# Editing a minibinder against the RelE toxin

A lone histidine sits on one helix of the addiction module toxin RelE from an Anaerolineae bacterium. Hydrophobic side chains lie beside it, and lysines cluster further along the surface. A 93-residue minibinder was edited against this site. All structures and outcomes here were computed from models of the interface, not measured.

Target sequence: MSYKVVLASSFKKCVKRLKKRYPRVNKDVTEVVHELVIDPTIGAVIPGGEGTRKIRVRNSDAGKGKRGGYRLIYFVSEGREPLIYLLLLYSKADQSDVTQQELSALLAEISGDLEA

Starting binder: ESELEKLLKLLAKILEEDKNLDEVIVLFIKDKGEEDLYKVIVFLFFNDDDDDDIGQFNAELNEEEKKELIEMLKEVFKKYDIDFEIKEHDYNQ

The predicted pose of the binder on its target:
Amino acid sequence: MSYKVVLASSFKKCVKRLKKRYPRVNKDVTEVVHELVIDPTIGAVIPGGEGTRKIRVRNSDAGKGKRGGYRLIYFVSEGREPLIYLLLLYSKADQSDVTQQELSALLAEISGDLEA
Amino acid sequence: ESELEKLLKLLAKILEEDKNLDEVIVLFIKDKGEEDLYKVIVFLFFNDDDDDDIGQFNAELNEEEKKELIEMLKEVFKKYDIDFEIKEHDYNQ
């Protein structure tokens, strides 16, 4: 099954902000997106996240610390058209986790598509 | 109008308007057992302050259309000095 990818506005803003500090973020995130299109289940389901998933993205611009990686938050729709919504990208250096309030806001951004 | 034609028109329009295009990453995905069909995802990264600084296009192309797209991208992006990367995946691995 082949999935199409949809970029949420919040995700686009995150990438733009991260690019200012991490020149390779575009390549790092698209490497993982390529894997997700093949198998969107490889990311962990977020407890209480209403179906959202989280996956680690390597930060090739970070130093030796492995904790400088990114986290990609995404949602998989299995309707008539299988879709992967990219919701949020953050560096672990900036944010340790995502709240349920943040996840609900991200899902609301795409709610029109999900209710169809 | 074919999906390839729609994509080429989009790229032409972007290149004619202002050259804020920074980087293009193209993903080709060939499903297991699919002989002549590729899912294509094109990411367009722009170097400006606009909220729409990542463009995206999804398409399904046959083998001939894939070859035509790759040749066009190599020629156009060489002319405009745009960084681009093509990633391919085959499930048969």

The starting binder laid its β-strands against the target's helices and N-terminal strand, while an aspartate-rich binder loop reached target K16. Each mutant was compared with the baseline, the best design up to that point. Edits always refer to binder residues.

## E85→D

With E85→D, predicted affinity was higher. This fourth-strand residue only grazed target K27, before and after shortening. Elsewhere, binder D51 gained a backbone hydrogen bond to target K16, and binder D52 met target K13. The local contacts do not explain the gain. D85 entered the baseline.

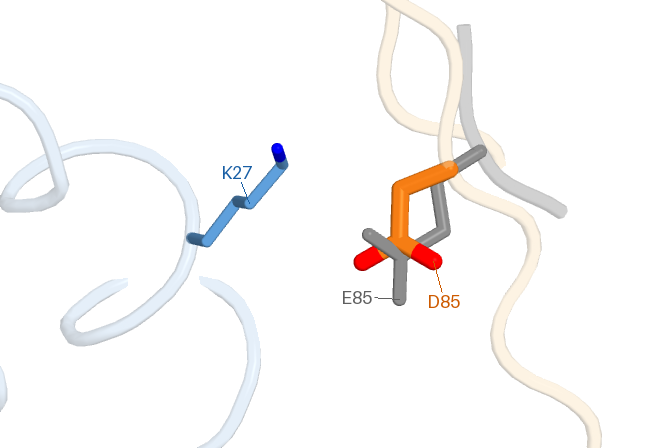
E85→D near target K27, with the old side chain in gray, the new one in orange and target residues in blue. The close-ups each come from a single predicted structure, whose polar contacts are dashed; the description keeps to bonds found in a majority of the models.

## H89→Y

The H89→Y mutant outperformed the baseline in silico. On the fourth strand, histidine had rested against target H34 and I38. Tyrosine stayed on H34 and hydrogen-bonded to target E31, while binder I29 and D31 picked up I38. A larger ring may fit this helix face better, though several neighbouring contacts shifted too. Y89 was carried forward.

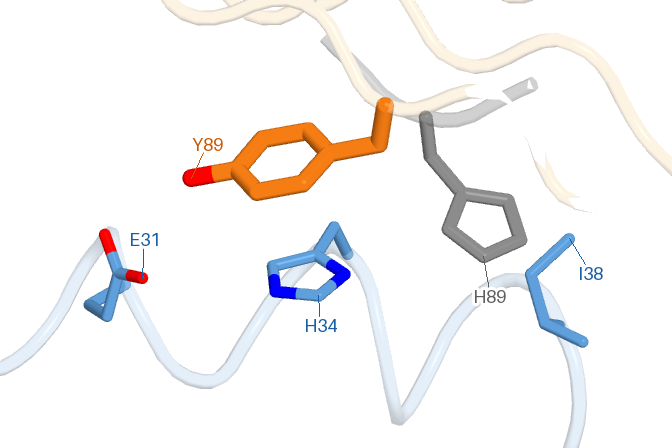
H89→Y with target E31, H34 and I38.

## Y91→F

Y91→F lowered predicted affinity. Tyrosine in this loop near the binder's C-terminus had hydrogen-bonded to target H34 and leaned on I38. Phenylalanine touched both but lacked the hydroxyl for the bond, which suggests that the polar tip was useful. The baseline kept Y91.

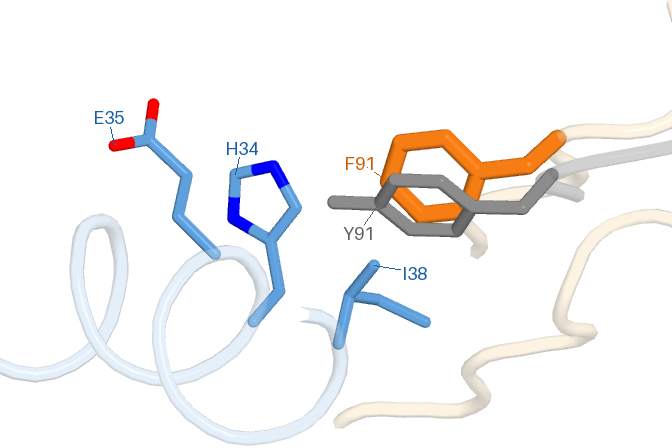
Y91→F with target H34, E35 and I38.

## D53→P

D53→P left predicted affinity about the same. In the acidic loop, aspartate had only brushed target K12 and K16, whereas proline packed against both. Elsewhere, binder D31 left target I38 and binder Y91 lost its bond to H34, so gains and losses may have cancelled. The edit was not kept.

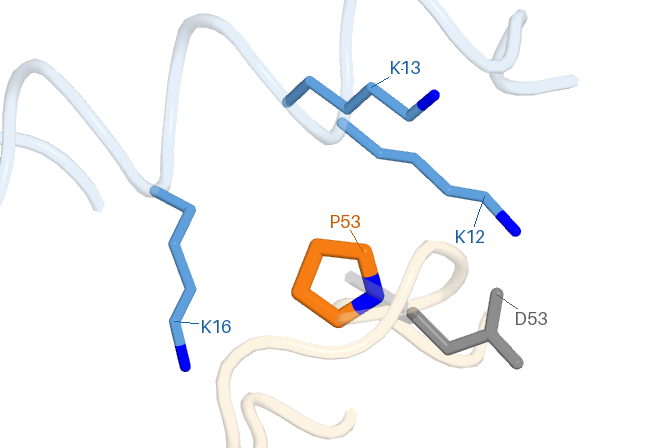
D53→P with target K12, K13 and K16.

## D52→E

The D52→E mutant performed much like the baseline in silico. The longer loop side chain traded a glancing contact with target K12 for packing on K16, and binder K39 lost its hydrogen bond to the backbone of target Y3. Either acid seemed acceptable beside these flexible lysines, and D52 stayed.

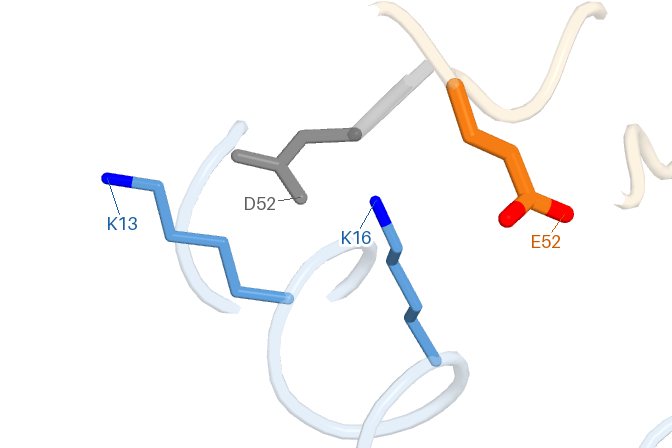
D52→E with target K13 and K16.

## I25→M

Predicted affinity was lower with I25→M. From the first strand, isoleucine had covered target N26, K27 and T30. Methionine missed N26, and the salt bridge from binder D83 to target K27 disappeared. A compact, branched side chain probably fits this stretch of helix better than a flexible one, and I25 remained.

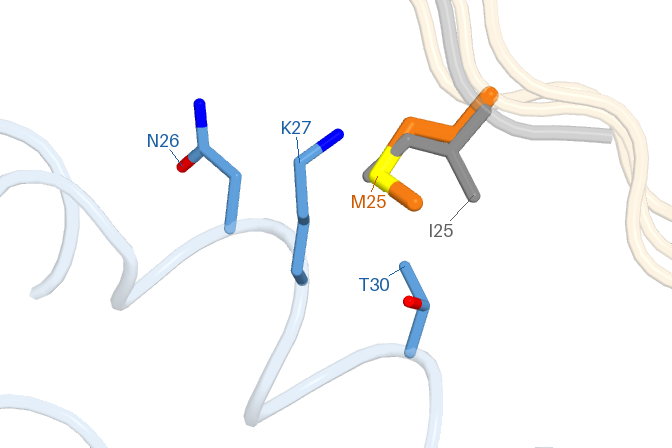
I25→M with target N26, K27 and T30.

## D31→M

D31→M made no clear difference to predicted affinity. Aspartate in this loop had touched target I38, and methionine reached V37 as well. Binder D85 also formed a salt bridge with target K27. The added contacts looked chemically sensible but brought no net benefit, so the edit was set aside.

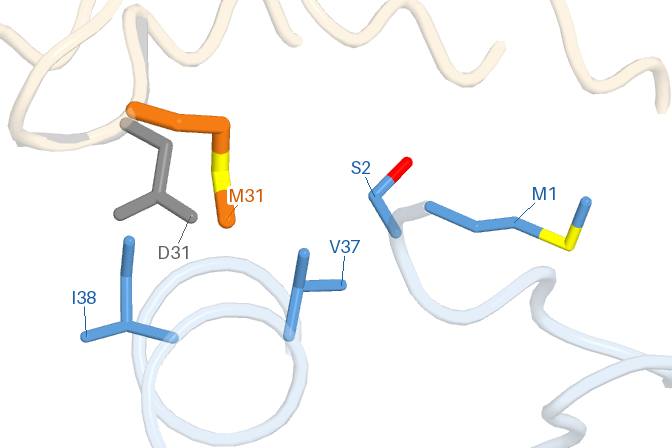
D31→M with target M1, S2, V37 and I38.

## K39→Q

In silico, K39→Q was level with the baseline. Glutamine preserved this second-strand residue's hydrogen bond to the backbone of target Y3 and added one to S2, while binder E60 lost its own bond to S2. The serine had in effect changed partners, which may explain the tie. K39 was retained.

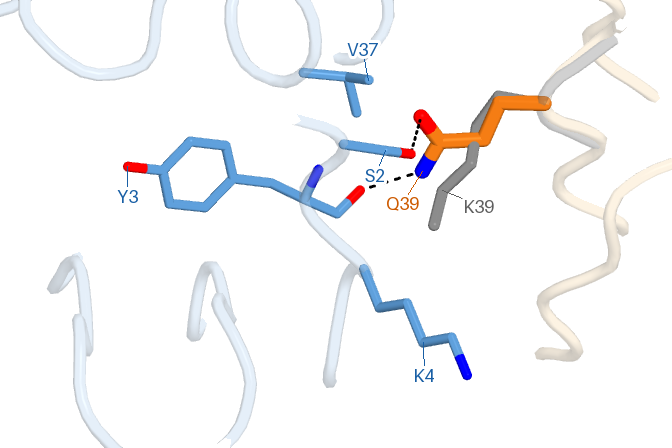
K39→Q with target S2, Y3, K4 and V37.

## I29→V

Predicted affinity held steady with I29→V. Both side chains reached from the first strand to target H34, V37 and I38. Valine is one carbon smaller but also β-branched and hydrophobic, which was apparently enough for this patch. The baseline kept I29.

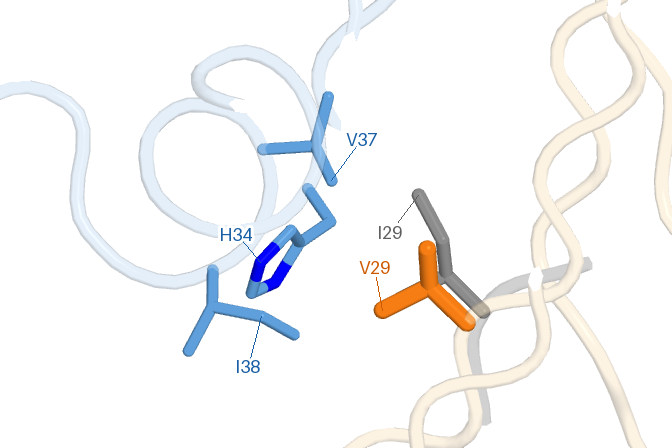
I29→V with target H34, V37 and I38.

## I54→L

The I54→L mutant matched the baseline in silico. On the third strand, leucine preserved the packing against target L7, K12 and V15 and the backbone hydrogen bond to K12, and it also reached F11. This largely hydrophobic spot seemed to accept either shape, and I54 stayed.

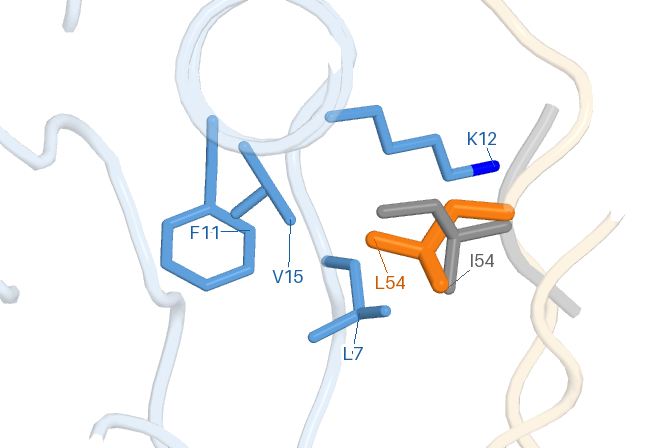
I54→L with target L7, F11, K12 and V15.

## Y89→F

Y89→F had little effect on predicted affinity. Removing the hydroxyl ended the hydrogen bond to target E31, but the ring still lay on H34. The earlier gain over histidine therefore probably owed more to the six-membered ring than to that bond. Y89 remained in place.

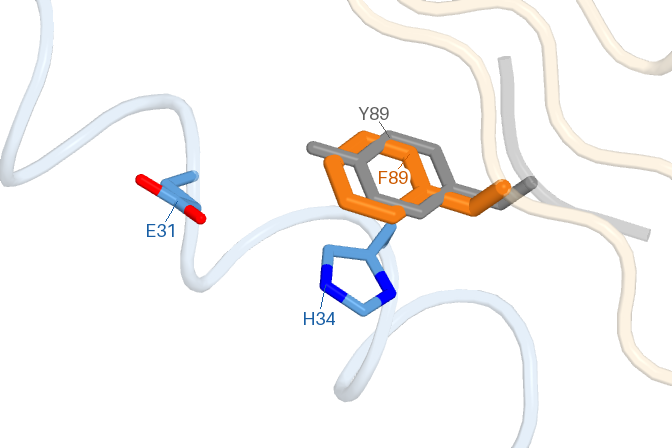
Y89→F with target E31 and H34.

## Y91→E

The Y91→E mutant underperformed in silico. Glutamate still touched target I38 but made no hydrogen bond to H34. Binder D31 also lost I38, and binder Y89 lost its bond to target E31. A negative charge may be unwelcome near target E35, but the loss shared with phenylalanine was the bond to H34. Tyrosine was kept.

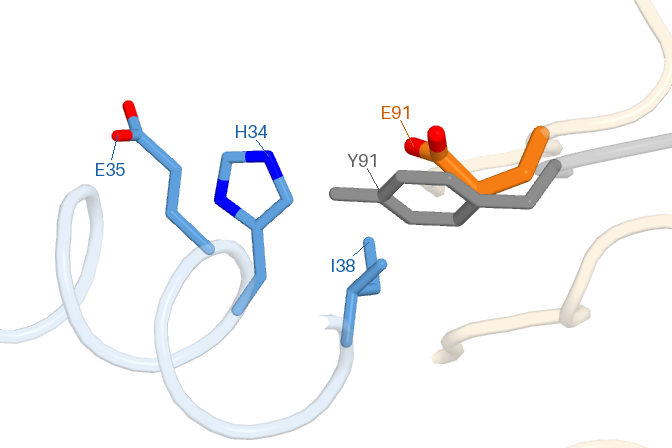
Y91→E with target H34, E35 and I38.

## E60→A

With E60→A, predicted affinity was essentially unchanged. Glutamate on the third strand had hydrogen-bonded to target S2, and alanine made no lasting contact. A bond to the end of a chain may be worth little when water can replace it. The edit was not adopted.

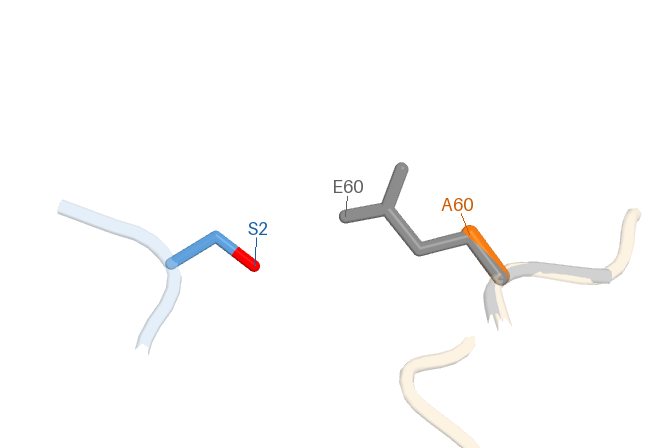
E60→A with target S2.

## F45→V

F45→V gave a lower predicted affinity. The second-strand ring had packed against target N26, whereas valine only skimmed K19 and N26. Binder E23 also lost its salt bridge to target K27. Valine was probably too short to fill the space between sheet and helix, and F45 stayed.

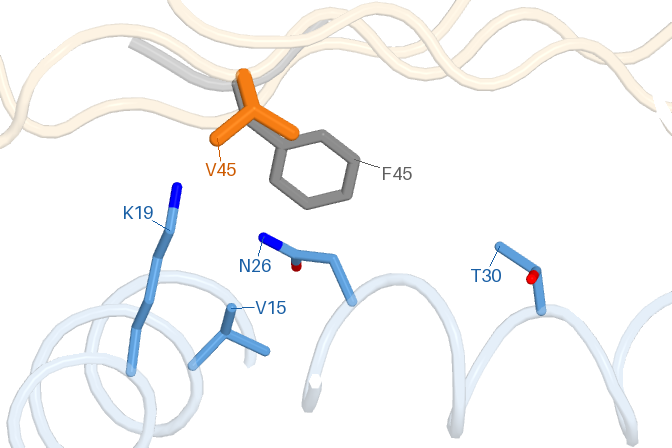
F45→V with target V15, K19, N26 and T30.

## F43→M

In silico, F43→M underperformed the baseline. From the second strand, phenylalanine had spanned target L7, T30 and V33. Methionine held only L7, although binder L27 gained contact with T30. Hydrophobicity alone seemed insufficient without the breadth of the ring, so the edit was dropped.

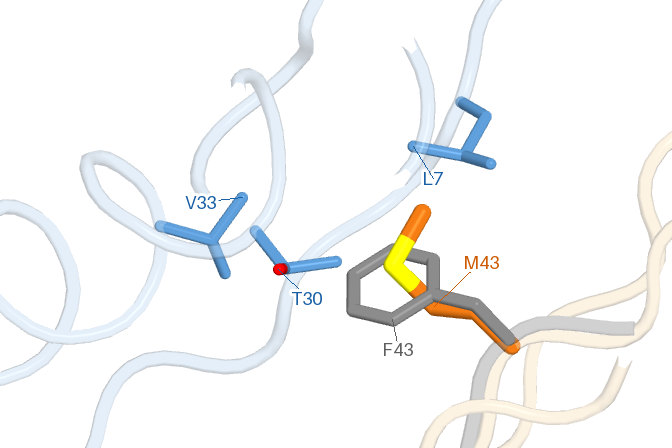
F43→M with target L7, T30 and V33.

## F43→E

Predicted affinity was far lower with F43→E. Glutamate hydrogen-bonded to target T30 but gave up the ring's packing on L7, T30 and V33. New backbone bonds from binder D49 and D50 to target K16 did not make up for it. Placing a charge in this largely nonpolar patch likely added a desolvation cost to the lost packing. F43 was retained.

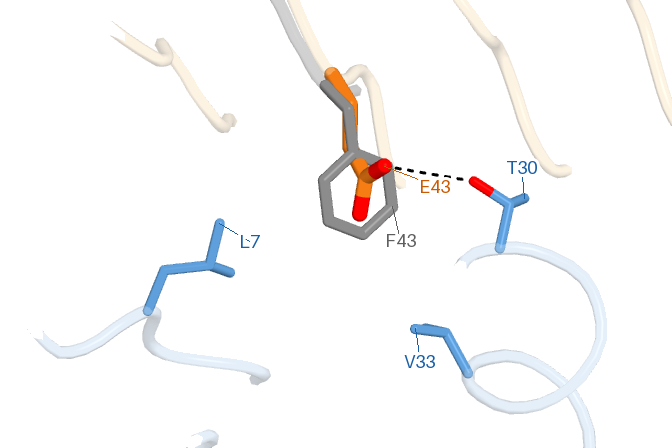
F43→E with target L7, T30 and V33.

## Q56→V

Q56→V raised predicted affinity. Both side chains packed from the third strand onto target L7. Elsewhere, binder Y89 gained packing on target E31, while binder I41 left target V5 and binder F43 left L7. These shifts do not clearly explain the gain, but valine favors β-strands and may be a better neighbour for leucine than a polar amide is. V56 joined the baseline.

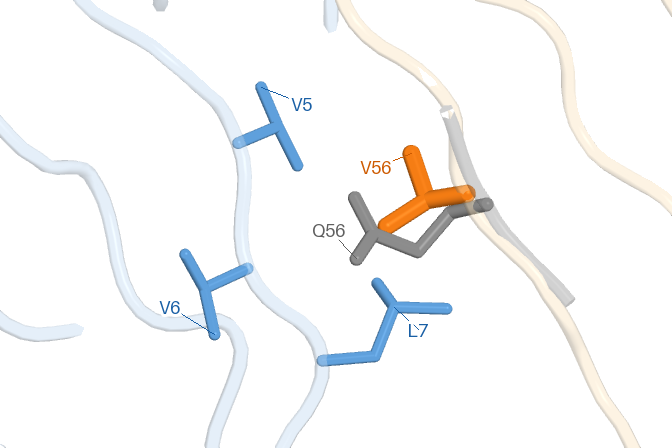
Q56→V with target V5, V6 and L7.

## The final design

The best design was E85→D + H89→Y + Q56→V. It far outperformed the starting binder in silico, and its interface was predicted with confidence.

Final binder: ESELEKLLKLLAKILEEDKNLDEVIVLFIKDKGEEDLYKVIVFLFFNDDDDDDIGVFNAELNEEEKKELIEMLKEVFKKYDIDFDIKEYDYNQ

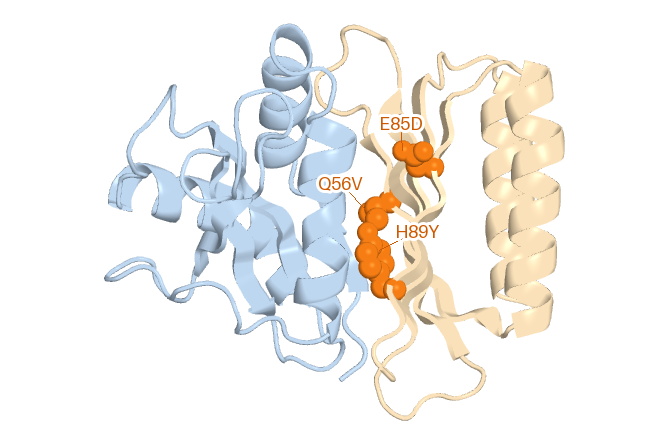
The final complex, with the target in pale blue, the binder in pale orange and the side chains that differ from the start as orange spheres.

## What this target wants from a binder

The predictions favor well-fitted hydrophobic side chains along the binder's sheet. Binder position 43 was best served by phenylalanine over target T30 and V33, position 45 by phenylalanine against N26, and position 25 by isoleucine across N26, K27 and T30. Near target L7, valine was preferred to glutamine at 56, and either isoleucine or leucine worked at 54.

Around target H34 and I38, the models favor tyrosine or phenylalanine at binder position 89, tyrosine at 91, and isoleucine or valine at 29.

Acidic binder residues complemented the target's lysines in the final model: D22 and E23 at K19, E23 and D83 at K27, and D52 and D53 at K12 and K16. Most were not tested individually, and position 53 tolerated proline. Aspartate was favored over glutamate at 85, for unclear reasons.

Extra contacts from binder positions 31, 39 and 52 brought no predicted gain, and the hydrogen bond from 60 was dispensable. The predictions argue against methionine at 25 or 43, shrinking 45 to valine, giving up the tyrosine at 91 and, most strongly, putting a negative charge at 43.